The target is a bacterial cupin type-2 domain-containing protein.

Target sequence: MLTGLHGEKMMMALNATLPGHTVPLHSHPHEQVGMVYAGKAALRIGDEERTVQKGDFYRIPANTPHSDTCVGDEPFVMLDIFYPVREDFIEKFKRVP

Starting antibody Fv, numbered sequentially along each chain: VH: QVQLVQSGAEVKKPGSSVKVSCKASGGTKPLKAASWVRQAPGQGLEWMGWIVLKYDLTNYAQKFQGRVIITADESSNTAYMELNSLKSEDTAVYYCAKPSAVKKKDDGDKKGYAIDIWGQGTMVTVSS VL: DIVLTQTPLSLPVSLGDQASISCRSSQSLDSGYVSDNLHWYLQKPGQSPKLLIYKGSNRLSGVPDRFSGSGSGTDFTLKISRVEAEDLGVYFCSQGLHGSPTTFGAGTKLELK

The two are predicted to dock like this:
Amino acid sequence: MLTGLHGEKMMMALNATLPGHTVPLHSHPHEQVGMVYAGKAALRIGDEERTVQKGDFYRIPANTPHSDTCVGDEPFVMLDIFYPVREDFIEKFKRVP
Amino acid sequence: QVQLVQSGAEVKKPGSSVKVSCKASGGTKPLKAASWVRQAPGQGLEWMGWIVLKYDLTNYAQKFQGRVIITADESSNTAYMELNSLKSEDTAVYYCAKPSAVKKKDDGDKKGYAIDIWGQGTMVTVSS
Amino acid sequence: DIVLTQTPLSLPVSLGDQASISCRSSQSLDSGYVSDNLHWYLQKPGQSPKLLIYKGSNRLSGVPDRFSGSGSGTDFTLKISRVEAEDLGVYFCSQGLHGSPTTFGAGTKLELK
Repeated sequence: MLTGLHGEKMMMALNATLPGHTVPLHSHPHEQVGMVYAGKAALRIGDEERTVQKGDFYRIPANTPHSDTCVGDEPFVMLDIFYPVREDFIEKFKRVP
Repeated sequence: QVQLVQSGAEVKKPGSSVKVSCKASGGTKPLKAASWVRQAPGQGLEWMGWIVLKYDLTNYAQKFQGRVIITADESSNTAYMELNSLKSEDTAVYYCAKPSAVKKKDDGDKKGYAIDIWGQGTMVTVSS
Repeated sequence: DIVLTQTPLSLPVSLGDQASISCRSSQSLDSGYVSDNLHWYLQKPGQSPKLLIYKGSNRLSGVPDRFSGSGSGTDFTLKISRVEAEDLGVYFCSQGLHGSPTTFGAGTKLELK
């Protein structure tokens, strides 16, 4: 389950990539900024690739191809903020009491 | 040797729920993530979702959103899959799986890889 | 979602034959950091799937060398050079079990003529 919430214009979510797995290269019209919440990954944004770890920040401009690959045996967890709201994510959200 | 041991077969009536357990044993590291996949008789494999145990962070396939609940007990190295509002189409073998690291020598940790270890499966029969 | 299309769905053989199974992906499985992120499983009746080949061509320890995987990008092939009785069953390709979303091919049943 994606965990997160949204306002009228922005969305905040936790996402994960499991050990040894890759989120394939993809893009979306939403601007995405975030930080590494846990774990490590090789993060590709456009033509740049770097290894990121807990506490590192990143920005993914609108319509920019990006992917990530979890490195090591800990799940890679991202705290992401999207503008505008990712409508395709809304029904996936776990409600927090 | 790490093993995933699942709970036993179940027979259920339509409209009821089933909860299948999956315990990791025989390894030295705690269970960190688990996935659930099912297979109806004579059919292919269908991914249901996964969990990251430490953060109770789940991801469900759209088909099962609203009916599946994946949970875990980190202290017992056990993941659970609950499927609600059962129908006859839910008759299947339910598998759990976990990533297990396979390290290849290349340029350090950038090329690390994990393979999946599967449980033995749990037959759930939904009969009217 | 990434769609994996396997062909054929049924492959009748005689023991000793060469067998070839194709898996085609709806988009490239090369993400820059990881190339050829496709895996092959064998499932025998009454058993869970067993991994044979990971990342296109890498045989898991203990898998006989008569199994080989090849391909890249969108097109992948599993070959068995000389089919033995223990090789019979259903072969699946997959792209990531813990990826989001994980997808599987429909399977290829390798069976005796």

All structures and binding effects here are computed estimates that only experiment could confirm.

## Trial 1: Positions 55 and 31

Heavy-chain Y55F + light-chain S31R is predicted to weaken binding greatly. In the baseline, Tyr55 of CDR-H2 packs against target Tyr37, Ala38 and Val77, while Ser31 of CDR-L1 only grazes the target. The variant yields no reliable complex, so the lost hydroxyl cannot be separated from the bulky new charge as a cause.

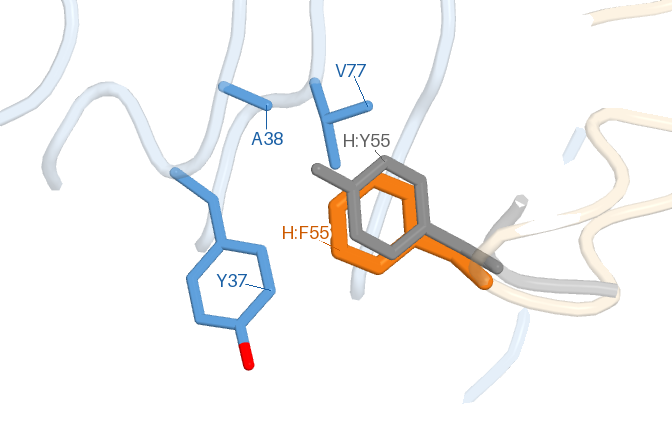
Heavy-chain Y55F near target Tyr37, Ala38 and Val77, with the old side chain gray, the new one orange and target residues blue. In every panel, a dashed line is a polar contact in that particular model; the discussion ignores those that don't recur across predictions.

## Trial 2: Positions 57 and 99

Heavy-chain L57I + light-chain G99N helps predicted binding and becomes the baseline. Leu57 lies against target Thr3 and Leu14, whereas Ile57 meets Leu14, Ala16 and Val77, a nonpolar strand surface that may suit its shape. In CDR-L3, Asn99 packs against target His21, which glycine only brushes. Either mutation could supply the gain.

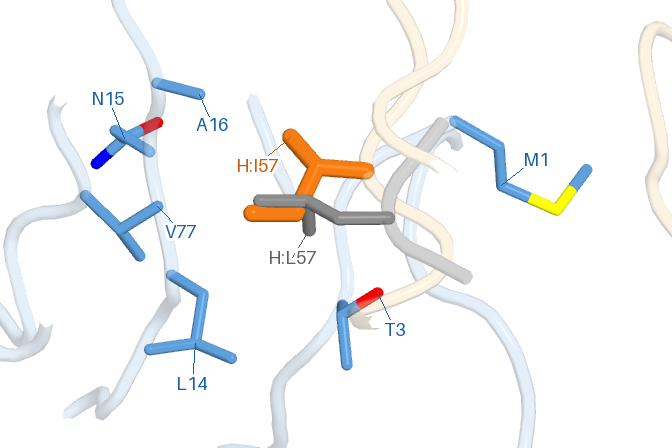
Heavy-chain L57I with target Thr3, Leu14, Ala16 and Val77.

## Trial 3: Positions 55 and 57

Heavy-chain Y55W+I57F brings a steep decline in predicted affinity. Tyr55 and Ile57 share target Val77 in the baseline, and enlarging both may overcrowd that patch. No dependable pose emerges to check this.

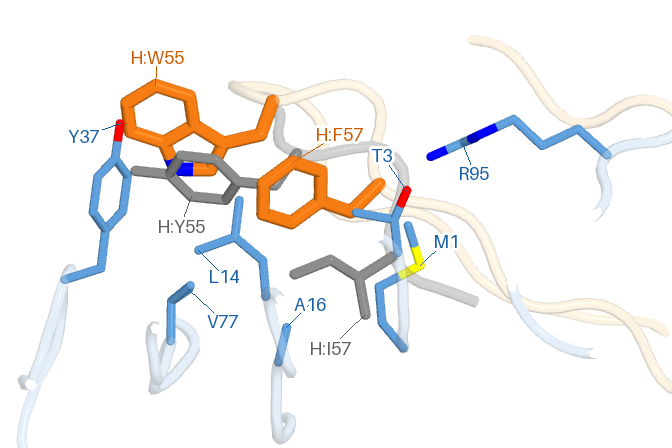
Heavy-chain Y55W+I57F near target Leu14, Ala16, Tyr37 and Val77.

## Trial 4: Position 97

Computed binding is essentially unaltered by light-chain L97P, which is not kept. Leu97 of CDR-L3 packs against target Thr22 and shares a backbone hydrogen bond with it. Proline loses both interactions and rests on target His21, which may partly compensate.

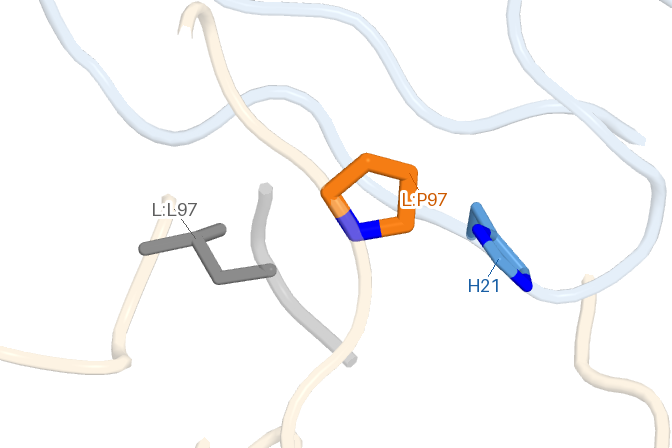
Light-chain L97P beside target His21, with the old binder overlaid on the new pose.

## Trial 5: Positions 52 and 113

Heavy-chain V52M+Y113I is expected to weaken binding severely. Val52 sits against target Pro75, and Tyr113 of CDR-H3 spans target Pro19, Gly20, Gly72 and Asp73. The longer methionine or the branched isoleucine may fit poorly, but the modelled complex is too uncertain to say.

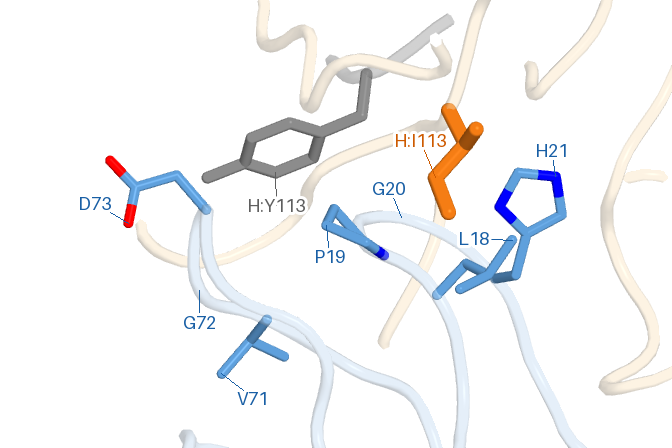
Heavy-chain Y113I overlaid on the earlier design's pose, near target Pro19, Gly20, Gly72 and Asp73.

## Trial 6: Position 113

Heavy-chain Y113A helps predicted binding and is carried forward. Alanine gives up the ring's broad contact and packs against target Gly20 and His21. Meanwhile, heavy-chain Pro99 and Ala101 meet target Leu18 and Pro19, respectively, and heavy-chain Lys111 forms a salt bridge with target Asp73. Removing bulk apparently lets CDR-H3 settle more closely, so loss of the ring alone is unlikely to explain trial 5.

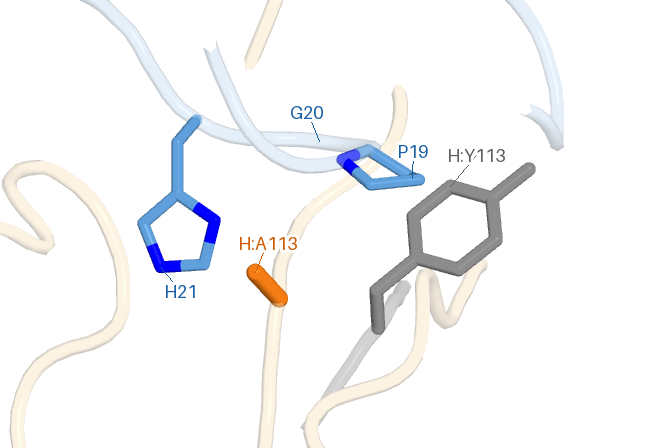
Heavy-chain Y113A beside target Pro19, Gly20 and His21, with the old binder overlaid on the new pose.

## Trial 7: Positions 107 and 96

Predicted affinity declines with heavy-chain D107Y + light-chain G96S. Neither residue at 107 holds a steady target contact, and position 96 stays peripheral, near target His21. Heavy-chain Lys111 loses its salt bridge and Ala113 leaves target Gly20, suggesting an indirect disturbance of CDR-H3.

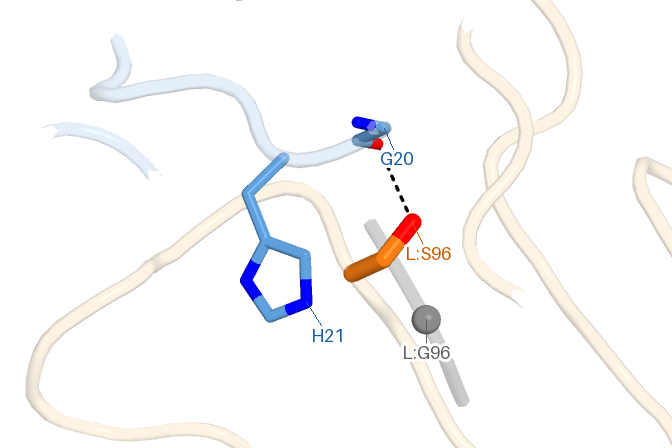
Light-chain G96S near target Gly20 and His21.

## Trial 8: Positions 55 and 59

Computed binding is much weaker for heavy-chain Y55M+N59L. Methionine removes the ring lying against target Tyr37, Ala38 and Val77, whereas Asn59 has only a glancing contact with target Met1 to lose. Position 55 is thus the likelier cause, though the variant gives no trustworthy pose.

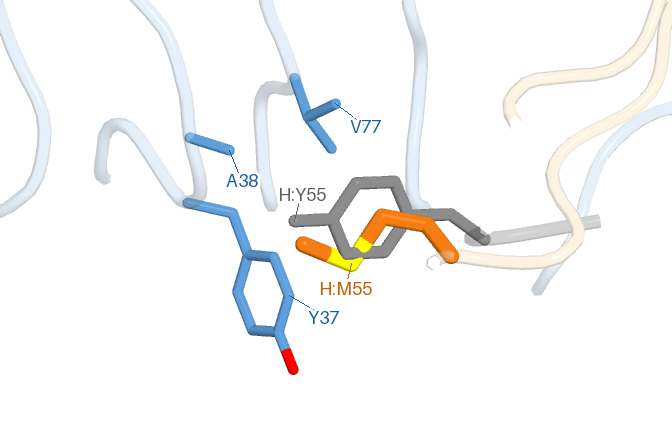
Heavy-chain Y55M near target Tyr37, Ala38 and Val77.

## Trial 9: Position 111

Heavy-chain K111G leaves predicted binding about as it is, and the baseline stands. Lysine's salt bridge to target Asp73 and hydrogen bond to the target Val71 backbone disappear. Heavy-chain Ala101 and Gly112 gain hydrogen bonds through their backbones to target Asp73 and Gly20, respectively, which may offset the loss.

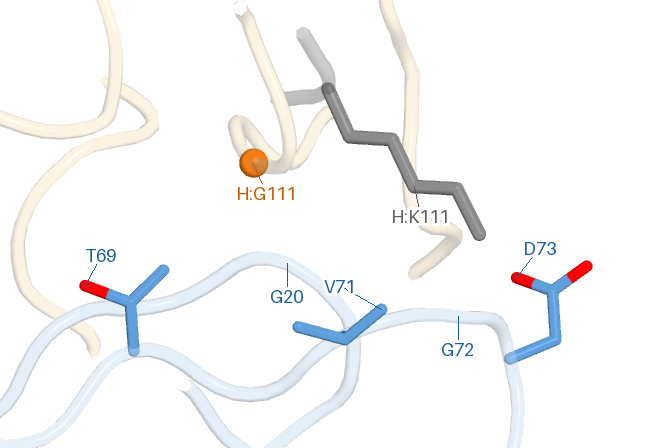
Heavy-chain K111G near target Gly20, Val71 and Asp73.

## Trial 10: Position 111

Heavy-chain K111Y helps predicted binding and enters the baseline. Tyrosine also forfeits lysine's polar bonds, but packs against target Val71. Since glycine merely breaks even, the gain plausibly comes from covering this nonpolar side chain.

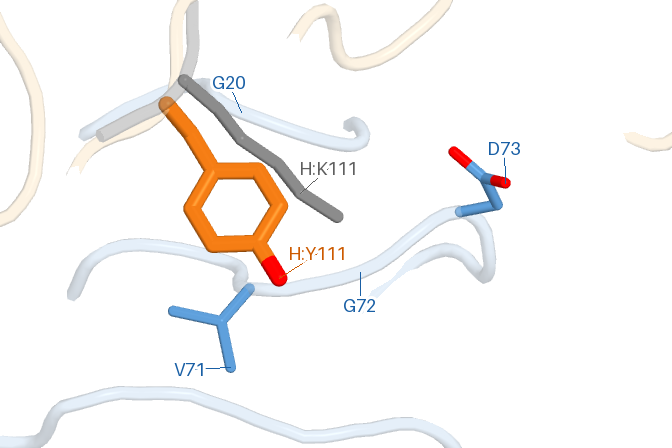
Heavy-chain K111Y with target Val71, Gly72 and Asp73.

## Trial 11: Positions 114 and 96

Predicted affinity hardly departs from the baseline with heavy-chain A114V + light-chain G96S, and the pair is set aside. Val114 reaches target Pro19 and Gly20, where alanine has no steady contact, and Ser96 packs against target His21. The added contacts do not explain the flat result.

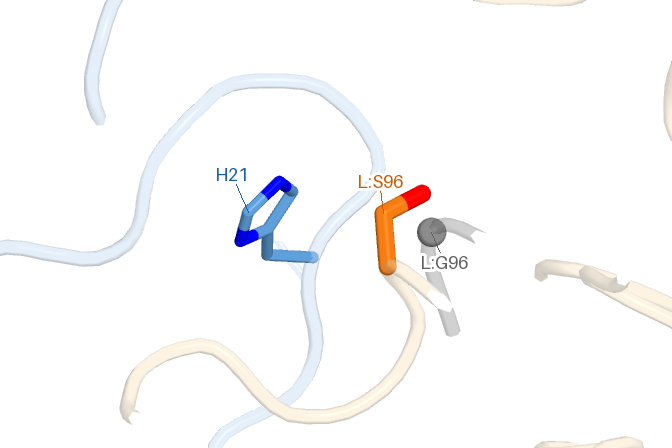
Light-chain G96S beside target His21.

## Trial 12: Positions 55 and 97

Computed binding falls sharply for heavy-chain Y55N + light-chain L97A. Asn55 keeps target Val77 but loses Tyr37 and Ala38, while Ala97 loses the backbone hydrogen bond to target Thr22. Proline at 97 sheds that bond without a net penalty, which points toward the missing tyrosine as the larger cost.

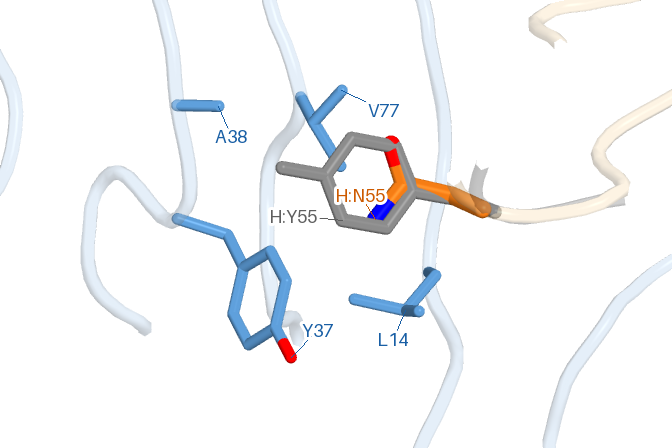
Heavy-chain Y55N near target Tyr37, Ala38 and Val77.

## Trial 13: Positions 100 and 112

Heavy-chain S100R+G112S is predicted to weaken binding. Arg100 trades serine's faint contact with target Pro19 for one with Asp73, without a salt bridge, and Ser112 remains marginal near target Gly20. Light-chain Leu97, His98 and Asn99 lose their respective contacts with target Thr22, Pro24 and His21. Although His98 finds new partners, the added bulk may unsettle CDR-L3.

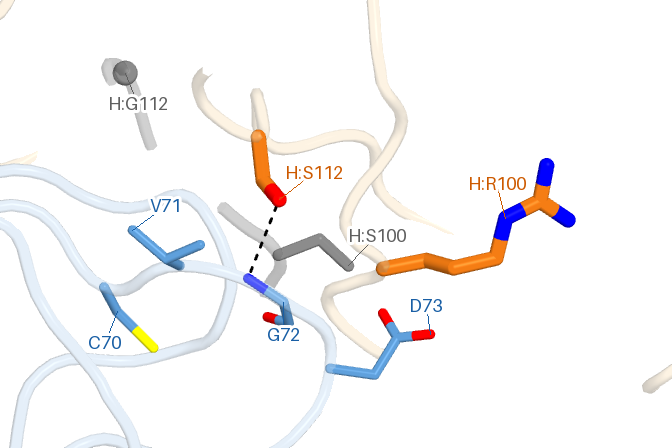
Heavy-chain S100R+G112S near target Cys70 and Asp73, with the old binder overlaid on the new pose.

## Trial 14: Position 97

Light-chain L97Q hurts predicted binding. Glutamine retains leucine's backbone hydrogen bond to target Thr22, so the contacts offer no clear explanation. With nonpolar proline tolerated, the polar side chain may be the liability.

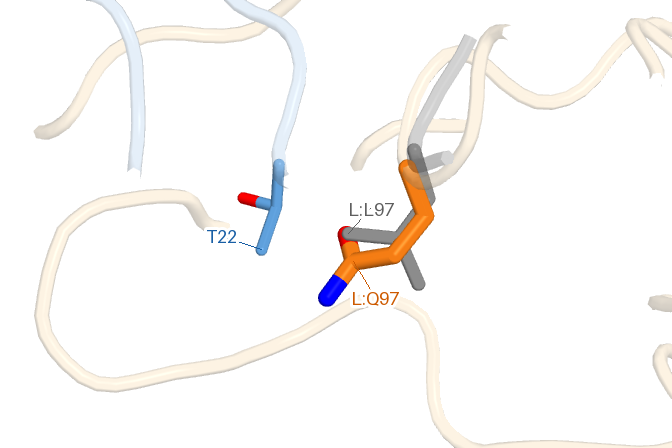
Light-chain L97Q beside target Thr22.

## Trial 15: Positions 56 and 96

Predicted affinity improves with heavy-chain D56G + light-chain G96S, and both are kept. Gly56 gives up aspartate's salt bridge to target Lys94 and its hydrogen bond to target Thr3. Ser96 packs against target His21, and light-chain Asn99 gains a hydrogen bond to the same residue. Glycine may relax CDR-H2, but neither mutation is tested alone, and G96S accompanies a loss, a tie and a gain.

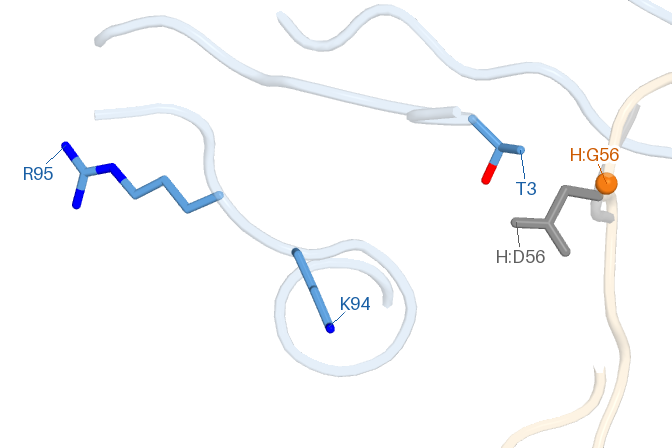
Heavy-chain D56G near target Thr3, Lys94 and Arg95.

## What the target favors

The best design carries heavy-chain D56G+L57I+K111Y+Y113A and light-chain G96S+G99N. It is predicted to bind far better than the starting antibody, with a confidently modelled interface.

Final sequence: VH: QVQLVQSGAEVKKPGSSVKVSCKASGGTKPLKAASWVRQAPGQGLEWMGWIVLKYGITNYAQKFQGRVIITADESSNTAYMELNSLKSEDTAVYYCAKPSAVKKKDDGDKYGAAIDIWGQGTMVTVSS VL: DIVLTQTPLSLPVSLGDQASISCRSSQSLDSGYVSDNLHWYLQKPGQSPKLLIYKGSNRLSGVPDRFSGSGSGTDFTLKISRVEAEDLGVYFCSQSLHNSPTTFGAGTKLELK

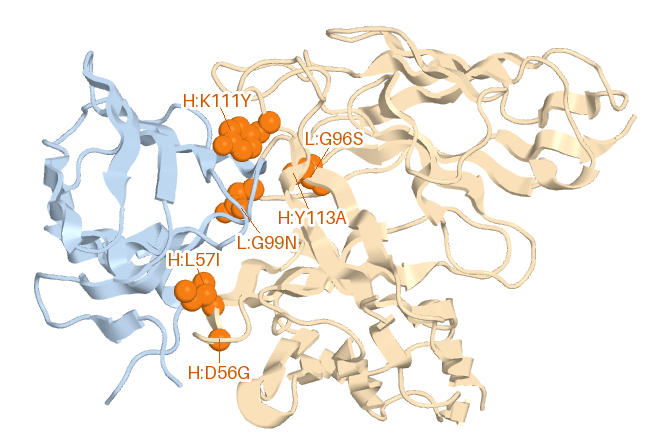
The final complex, with the target pale blue, the binder pale orange and the mutated side chains as orange spheres.

On the heavy chain, the predictions favor tyrosine at 55 against target Tyr37, Ala38 and Val77, and a branched aliphatic residue at 57 against target Leu14 and Ala16. Trp50 and Val52 extend this nonpolar surface over target Leu18 and Pro75. In CDR-H3, they favor a small side chain at 113 beside target Gly20 and an aromatic one at 111 over target Val71.

On the light chain, the favored arrangement uses CDR-L3 to hydrogen-bond along the target from Ala16 to Thr22, through the polar Asn99 and the backbone of Leu97. Ser96 and His98 pack alongside, while Tyr33 of CDR-L1 bonds to target Glu49.

The predictions argue against replacing heavy-chain Tyr55, although every such trial includes another mutation. They also disfavor glutamine at light-chain 97 and the tested pairs that enlarge heavy-chain 52, 57 or 100 and 112. Salt bridges from heavy-chain 56 and 111 appear dispensable, so close fit seems a better guide here than charge pairing.